Designing a minibinder against bacterial pyruvate ferredoxin oxidoreductase

The target is a bacterial pyruvate ferredoxin oxidoreductase, possibly a single domain of it, with this sequence: MKEIRIHGRGGQGAVTAAVLLADAAFNDGLYSQAFPSFGSERMGAPVQSFVRVDNDIIRRRDQVYTPDYLIIQDYTLLSAINVLYGLKEDGLCLIDSEKTPEEFDLDTKAKVVTVPATRIAREVIGRPIQNTTLVGALAGATGLISVEAIKNSVKNRFPGAIGEKNAEAVQVAYDMLKGGR

The starting design is a minibinder of 74 residues: PGFDKILDDADGERPVTRAEALAEFPAAEQREGVAMLIALYQRMLAHRPPGDSDPIPIVLDGEPMVLTVTRRRN

Predicted starting complex, target first:
Amino acid sequence: MKEIRIHGRGGQGAVTAAVLLADAAFNDGLYSQAFPSFGSERMGAPVQSFVRVDNDIIRRRDQVYTPDYLIIQDYTLLSAINVLYGLKEDGLCLIDSEKTPEEFDLDTKAKVVTVPATRIAREVIGRPIQNTTLVGALAGATGLISVEAIKNSVKNRFPGAIGEKNAEAVQVAYDMLKGGR
Amino acid sequence: PGFDKILDDADGERPVTRAEALAEFPAAEQREGVAMLIALYQRMLAHRPPGDSDPIPIVLDGEPMVLTVTRRRN
């Protein structure tokens, strides 16, 4: 079983990212689970979403307290809340940033990776909404889910030209993190 | 504790419609997210035996709740 916790702010589509991951995992022939933690749905307030992926039926229904993977949609959360809590030492923390992982100086043994997902989304999609791009980055960094399954899930969610642009951004971020970037 | 019966068929209550389930969530972003989750779980359940159900755990304002999606026996 692999457990993912997504940390974002209201308006960044953390639930959409979780749904896309779970849908793509399902299309790859895996068992998956996605579920939200809604707070006061104010723009910019901290929010969470959760994903589980396994080869067997998933019986757990609690929040992800010990994630294998973190997605941090907004790196300012690192100073606002303890987003790293329970991150496994053999895990991975993916951050949307132009900064290097070393610039964050995080207190974890897990692998820290960064991707300029907002910039990729702005340049490729024409919008700074990076949730789909980060899903592609996670797949590239971990190999958890095929990039083709993610692109198909994205195009089904966003029909037409916007879906094609989101799928392109997914591929760009995936390629950046796969095999040494 | 939360209200475990919100979006739940416990106590022999009738199944709720999608519109009834979504009405429990006051924010548009919440409703959109729950609608996507319902659609995802319905699709996953289509590959399971008729009558199977899958609970969607949801936290709303720190309160745990469950939305149970059931594959119809038809």
């Amino acid at each position: 079983m692999k457990e993912i916790r997504i940390h974002g702010r209201g308006g960044q589509g953390a639930v959409t990212a979780a749904v896309l991951l779970a849908d793509a995992a399902f299309n790859d022939g895996l068992y998956s689970q996605a579920f939200p933690s809604f707070g006061s749905e104010r723009m910019g307030a901290p929010v969470q979403s959760f994903v589980r992926v396994d080869n067997d039926i998933i019986r757990r229904r609690d929040q992800v307290y010990t994630p294998d993977y973190l997605i941090i949609q907004d790196y300012t959360l690192l100073s606002a809340i303890n987003v790293l809590y329970g991150l496994k030492e053999d895990g991975l923390c993916l951050i949307d940033s132009e900064k290097t992982p070393e610039e964050f100086d995080l207190d974890t043994k897990a692998k820290v990776v960064t991707v300029p997902a907002t910039r990729i989304a702005r340049e490729v999609i024409g919008r700074p909404i990076q949730n789909t791009t980060l899903v592609g980055a996670l797949a590239g960094a971990t190999g958890l889910i095929s990039v083709e399954a993610i692109k198909n899930s994205v195009k089904n969610r966003f029909p037409g030209a916007i879906g094609e642009k989101n799928a392109e951004a997914v591929q760009v971020a995936y390629d950046m993190l796969k095999g040494g970037r | 504790p939360g209200f475990d019966k919100i979006l739940d068929d416990a106590d022999g209550e009738r199944p709720v419609t999608r519109a009834e389930a979504l009405a429990e969530f006051p924010a548009a972003e919440q409703r959109e997210g729950v609608a996507m989750l319902i659609a995802l779980y319905q699709r996953m359940l289509a590959h399971r035996p008729p009558g199977d159900s899958d609970p969607i755990p949801i936290v709303l304002d720190g309160e745990p709740m469950v939305l149970t999606v059931t594959r119809r026996r038809n």

The site centres on a target strand running from Ser32 to Phe38, which offers backbone hydrogen bonds and the nonpolar side chains of Ala34, Phe35, Pro36 and Phe38. Beside it lies a helical surface that includes Val15, Thr16, Val19, Ala22, Asp23 and Phe26, with Arg157 nearby. A target loop adds Arg59, Arg61 and Gln63. The binder lays its second helix across the helical surface and pairs its third strand with the target strand.

Every structure here is predicted, and every verdict on binding is computed from those models rather than measured. Each round edits the baseline, meaning the best design so far, and is judged against it.

Problem 1. What happens with arginine in place of Leu37, in the binder's second helix?

Solution. Predicted binding is far weaker, and the edit is dropped. Leu37 rests against target Val15, Val19, Ala34 and Pro36, whereas the arginine variant cannot be placed reliably on the target. A long, charged side chain probably fits poorly in this nonpolar patch.

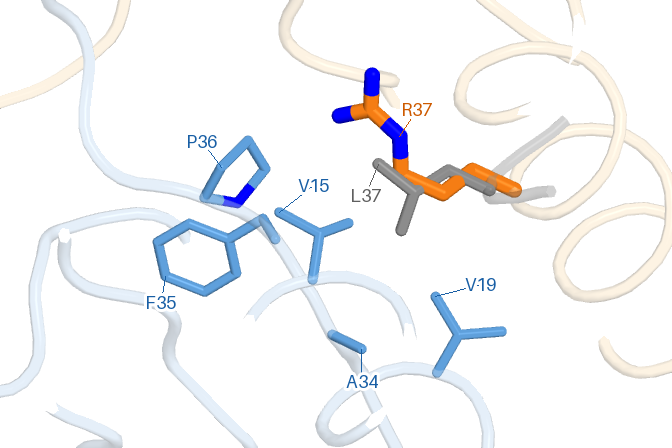
Arginine (orange) in place of binder Leu37 (gray), with target Val15, Val19, Ala34, Phe35 and Pro36 in blue. Only one of the repeated predictions is pictured each time, with dashes for its possible hydrogen bonds; the text goes by what most predictions agree on, which may be fewer bonds.

Problem 2. How does the design fare with tyrosine in place of Glu29, early in the same helix?

Solution. The edit is expected to reduce affinity sharply, so the baseline stays. Glu29 hydrogen bonds to the backbone of target Gly11, though it also sits near the like charge of target Glu41. Tyrosine would remove that repulsion, yet the variant has no dependable bound position. Its ring may be too bulky to serve as glutamate does beside this backbone.

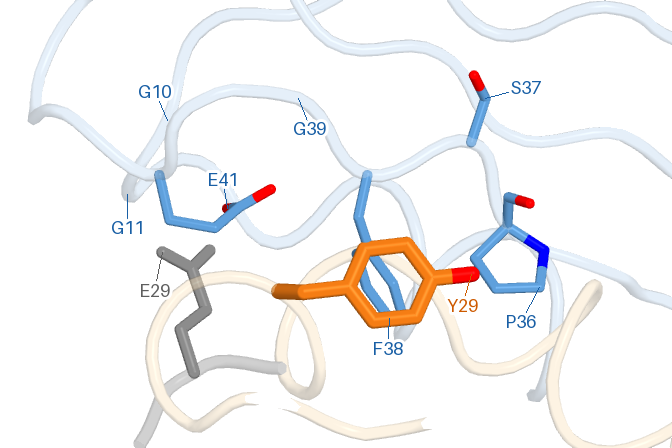
Tyrosine in place of binder Glu29, overlaid on the earlier design's pose, near target Gly10, Gly11, Phe38 and Glu41.

Problem 3. What does leucine in place of Phe25, in a binder loop, do?

Solution. It weakens predicted binding greatly and is discarded. Phe25 lies against target Phe38, and with leucine the model finds no convincing arrangement of the complex. Both side chains are hydrophobic, which suggests that the size or flat face of the ring matters.

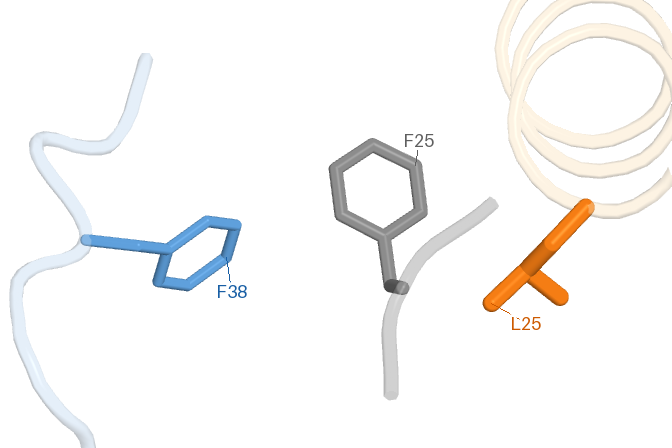
Leucine in place of binder Phe25, overlaid on the earlier design's pose, with target Phe38.

Problem 4. What follows from methionine in place of Ala27, in the same loop?

Solution. Predicted binding is essentially unchanged, and alanine stays. Either residue touches target Glu41 and nothing else. A longer nonpolar side chain presumably has little to gain beside a charged partner.

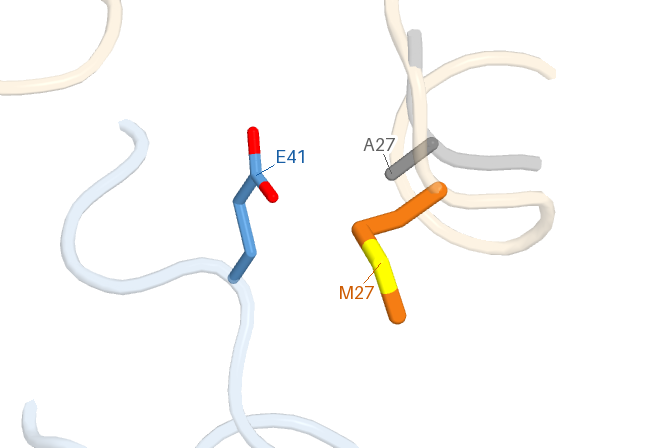
Methionine in place of binder Ala27, beside target Glu41.

Problem 5. How does threonine in place of Val59, in the binder's third strand, affect the design?

Solution. It is expected to enhance affinity, and the variant becomes the baseline. Both residues form backbone hydrogen bonds with target Pro36 and Phe38 and lean against target Ser37. Threonine keeps valine's branched, strand-friendly shape and adds a hydroxyl, but the unchanged contacts do not explain the gain.

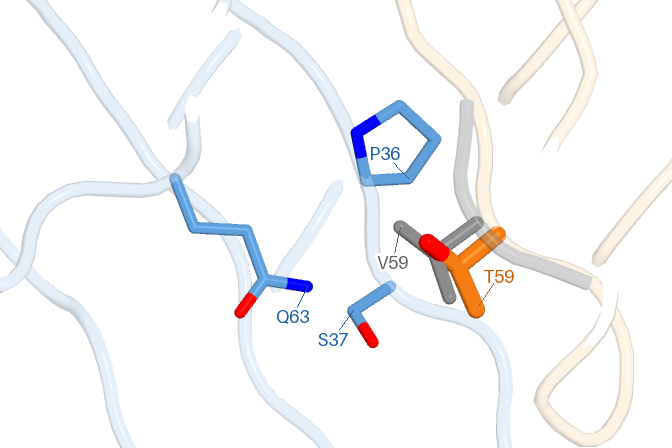
Threonine in place of binder Val59, with target Pro36, Ser37 and Gln63.

Problem 6. What is the effect of glutamate in place of Met36, in the second helix?

Solution. Predicted binding is much weaker, so methionine remains. Met36 lies against target Thr16, Val19 and Arg157. Glutamate keeps those contacts and adds a hydrogen bond to Thr16 and a salt bridge with Arg157. Elsewhere, however, binder Thr59 loses its backbone bond to target Pro36, and binder Pro26 and Tyr41 part from target Glu41 and Gln33, respectively. The new polar bonds may not repay the cost of partly burying a charge and disturbing the strand pairing.

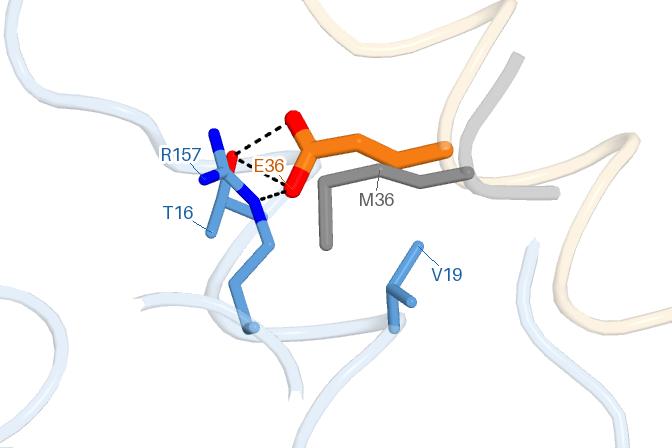
Glutamate in place of binder Met36, with target Thr16, Val19 and Arg157.

Problem 7. What happens with alanine in place of Ile58, in the third strand?

Solution. This edit is expected to reduce affinity and is not kept. Isoleucine reaches both target Pro36 and Phe38, while alanine reaches only Pro36, and binder Leu60 also loses Phe38. New contacts from binder Gln30 to target Glu41 and binder Ile56 to target Phe35 apparently do not make up for leaving Phe38 less covered.

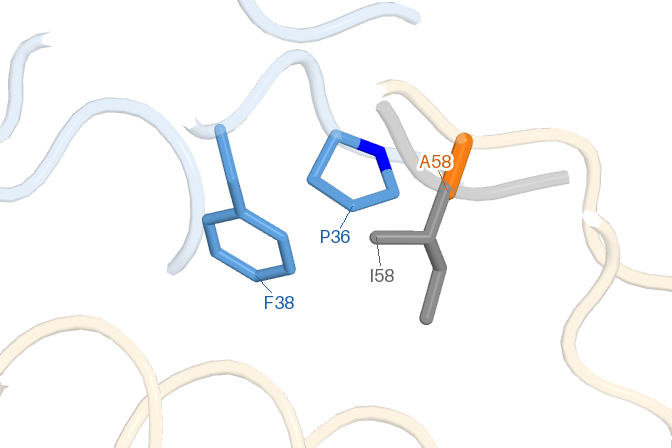
Alanine in place of binder Ile58, with target Pro36 and Phe38.

Problem 8. How does alanine in place of Tyr41, in the binder's second helix, compare with the baseline?

Solution. Predicted binding is weaker, and the baseline holds. Tyrosine touches target Gln33 and hydrogen bonds to the backbone of target Ala34. Alanine makes no lasting contact, probably because it is too short, and binder Pro26 again separates from target Glu41.

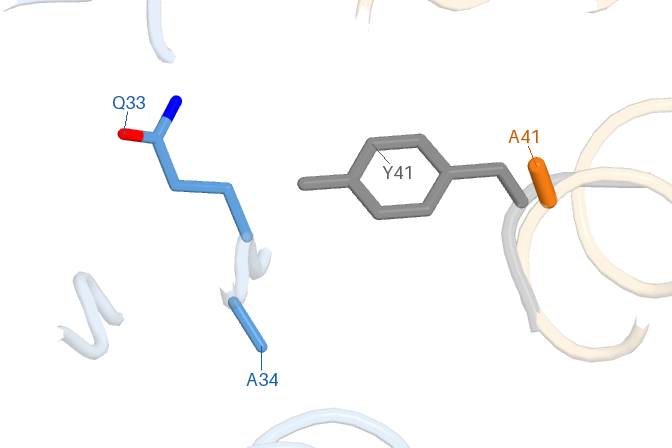
Alanine in place of binder Tyr41, with target Gln33 and Ala34.

Problem 9. This round puts glutamate in place of Asp8 in the first strand, with histidine in place of Tyr41 and glutamate in place of Gln42 in the second helix. What is the result?

Solution. Together the edits are expected to enhance affinity, and all three are carried forward. Positions 8 and 42 have no steady contact with the target before or after. In this model His41 lacks tyrosine's contacts with target Gln33 and Ala34, and binder Asp54 loses a salt bridge with target Arg61. The contacts therefore leave the improvement unexplained, and no single edit can take the credit.

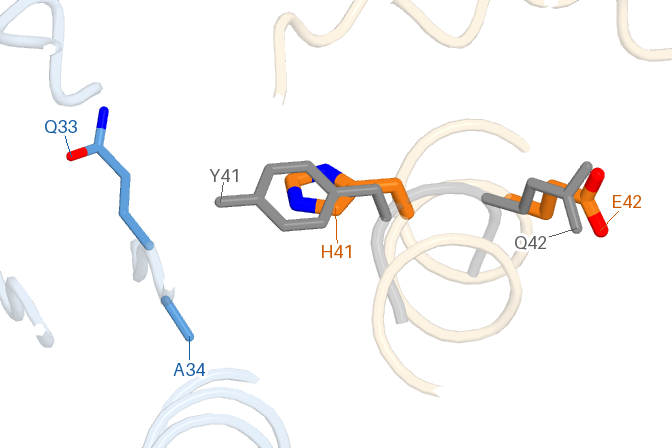
Histidine in place of binder Tyr41 and glutamate in place of binder Gln42, with target Gln33 and Ala34.

Problem 10. What comes of combining glutamate in place of Met36, valine in place of Thr59 and, in the loop after the third strand, glycine in place of Asp61?

Solution. Predicted affinity falls steeply, and none of these edits is kept. Glu36 retains methionine's contact with target Thr16, adding a hydrogen bond to it and a salt bridge with target Arg157. Val59 preserves the strand pairing and also touches target Gln63, while Gly61 keeps the backbone bond to target Phe38. Round 6 makes Glu36 a plausible cause, and glycine may loosen the loop, but this round cannot separate the effects.

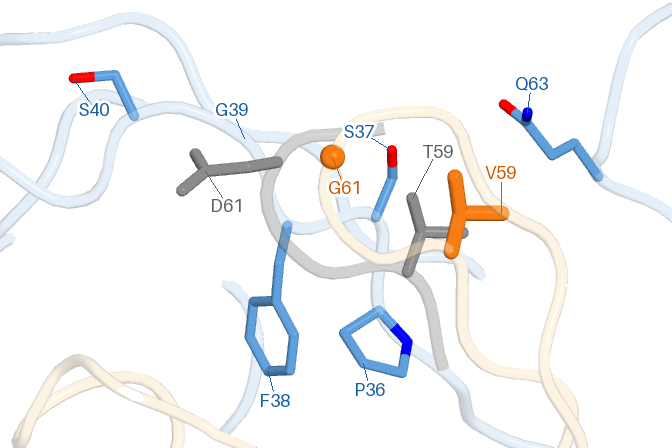
Valine in place of binder Thr59 and glycine in place of binder Asp61, with target Pro36 through Ser40 and Gln63.

Problem 11. What does alanine in place of Gln30, in the second helix, do?

Solution. It weakens predicted binding, so glutamine stays. Both residues touch target Phe38, and the contacts alone give no clear reason. The longer glutamine may cover more of the ring.

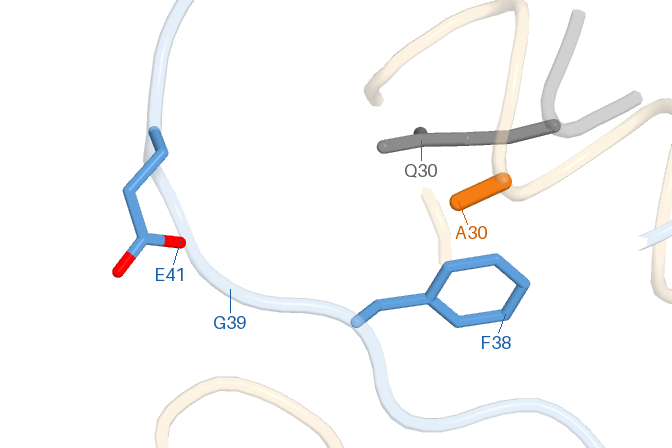
Alanine in place of binder Gln30, with target Phe38, Gly39 and Glu41.

Problem 12. How does the binder fare with glutamate in place of Leu37, in the second helix?

Solution. The edit is expected to reduce affinity and is set aside. Glutamate meets target Val19, Ala34 and Pro36 as leucine does, but brings a charge among nonpolar groups. Taken with the arginine of round 1, this suggests that the patch disfavors charge of either sign.

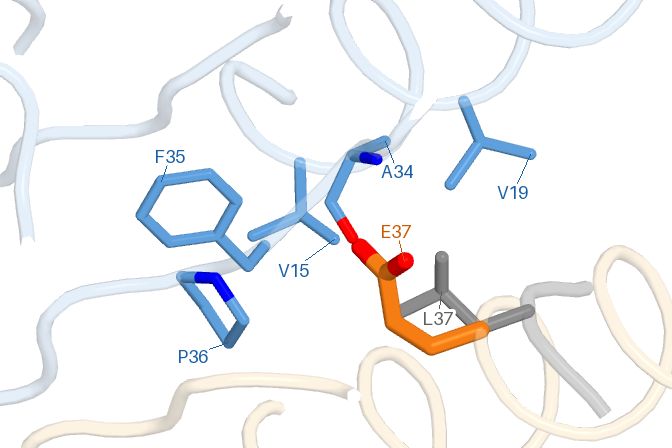
Glutamate in place of binder Leu37, with target Val15, Val19, Ala34, Phe35 and Pro36.

Problem 13. What happens with tyrosine in place of Lys5, in the binder's first strand?

Solution. Predicted binding is stronger, and Tyr5 joins the baseline. Neither residue has a persistent contact with the target, so no direct interaction accounts for the gain. Tyrosine generally suits strands and might steady the binder's own fold.

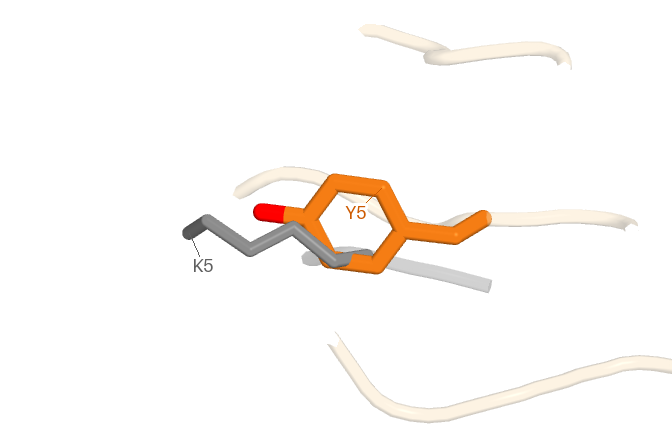
Tyrosine in place of binder Lys5, with no target residue near enough to be drawn.

Problem 14. What follows from proline in place of Leu40, in the second helix?

Solution. A large loss of affinity is predicted, and leucine is retained. Leu40 spans target Val19, Ala22 and Asp23, whereas proline only grazes Val19. Binder Glu29 and Arg43 lose their hydrogen bonds to target Gly11 and Asn27, respectively, and binder His47 leaves target Phe26. Proline cannot donate a backbone hydrogen bond, so a distorted helix could explain losses this widespread.

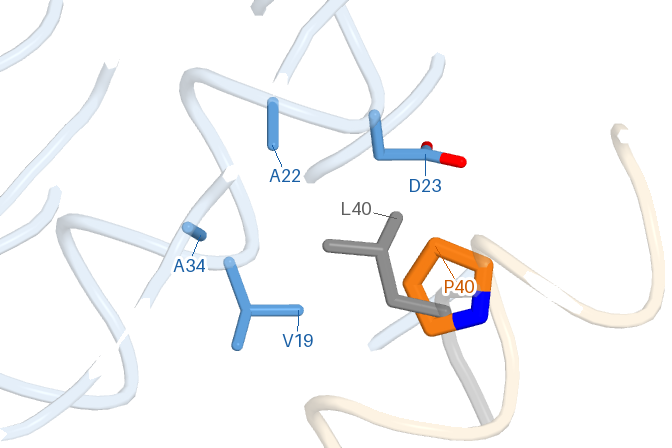
Proline in place of binder Leu40, with target Val19, Ala22, Asp23 and Ala34.

Problem 15. Take tyrosine in place of Gln30 and methionine in place of Leu40 in the second helix, plus isoleucine in place of Leu60 in the third strand. How do they fare together?

Solution. Predicted binding is far weaker, and the baseline is unchanged. Tyr30 stays against target Phe38 and adds a hydrogen bond to the backbone of target Glu41. However, Met40 keeps only target Ala22 of leucine's partners, and Ile60 merely brushes Phe38, against which leucine rested. Binder Leu37 loses target Val15 and Phe35, and binder His41 loses target Gln33, which it touches in the current baseline. Binder Met36 and Pro57 gain contacts with target Val19 and Gln33, respectively. Poorer nonpolar packing overall is a likely cause, though it cannot be pinned on one edit.

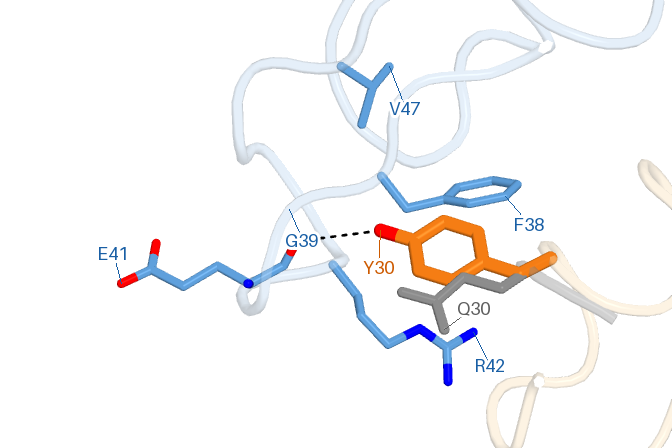
Tyrosine in place of binder Gln30, with target Phe38, Gly39, Glu41, Arg42 and Val47.

Problem 16. What does valine in place of Thr59, in the third strand, do on its own?

Solution. Expected affinity is about the same, and threonine stays. Both residues keep the backbone bonds to target Pro36 and Phe38 and the contact with target Ser37. In this baseline threonine hydrogen bonds to target Gln63, while valine simply rests against it. Set beside round 5, this suggests that threonine's advantage depends on the rest of the sequence.

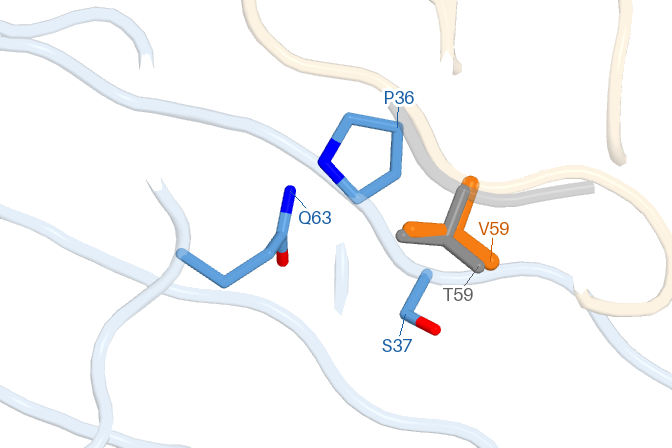
Valine in place of binder Thr59, with target Pro36, Ser37 and Gln63.

The best design overall is the one from round 13: PGFDYILEDADGERPVTRAEALAEFPAAEQREGVAMLIALHERMLAHRPPGDSDPIPITLDGEPMVLTVTRRRN

It differs from the start by Tyr5, Glu8, His41, Glu42 and Thr59. Its predicted binding is far stronger, and its interface is modelled with confidence. In this model binder Glu8 forms a salt bridge with target Arg61, and binder His41 touches target Gln33 and hydrogen bonds to the backbone of target Ala34, although these contacts are not steady in round 9.

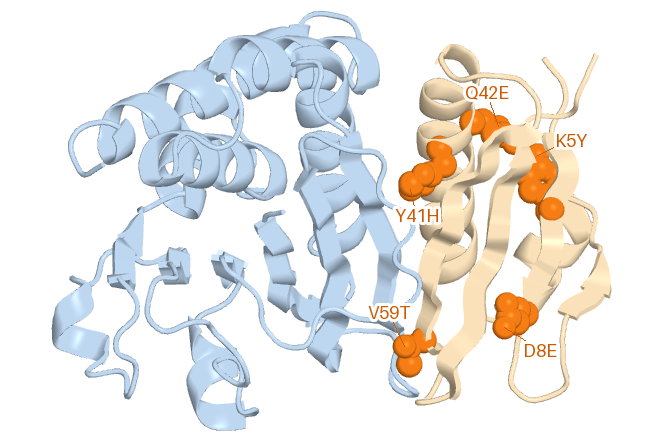
The whole final complex, with the target in pale blue, the binder in pale orange and the side chains that differ from the start as orange spheres.

For this target, the predictions favor an unbroken binder helix with nonpolar side chains at positions 36, 37 and 40: methionine by target Thr16, and leucines over the surface formed by target Val15, Val19, Ala22, Ala34 and Pro36. Polar contacts flank that core, from binder Glu29 to target Gly11 and from binder Arg43 to target Asp23 and Asn27, though Arg43 is untested. Binder position 41 appears to suit a ring that can hydrogen bond, such as tyrosine or histidine.

They also favor surrounding target Phe38 with binder Phe25, Gln30, Val34, Ile58 and Leu60, and pairing with the target strand through the backbone of binder positions 59 and 61. Either threonine or valine serves at 59 in the best design. The predictions argue against charge at binder position 37, glutamate at 36, proline at 40, tyrosine at 29 and smaller side chains around target Phe38. An added hydrogen bond or salt bridge does not ensure stronger predicted binding, and a position away from the interface, such as binder position 5, can still matter.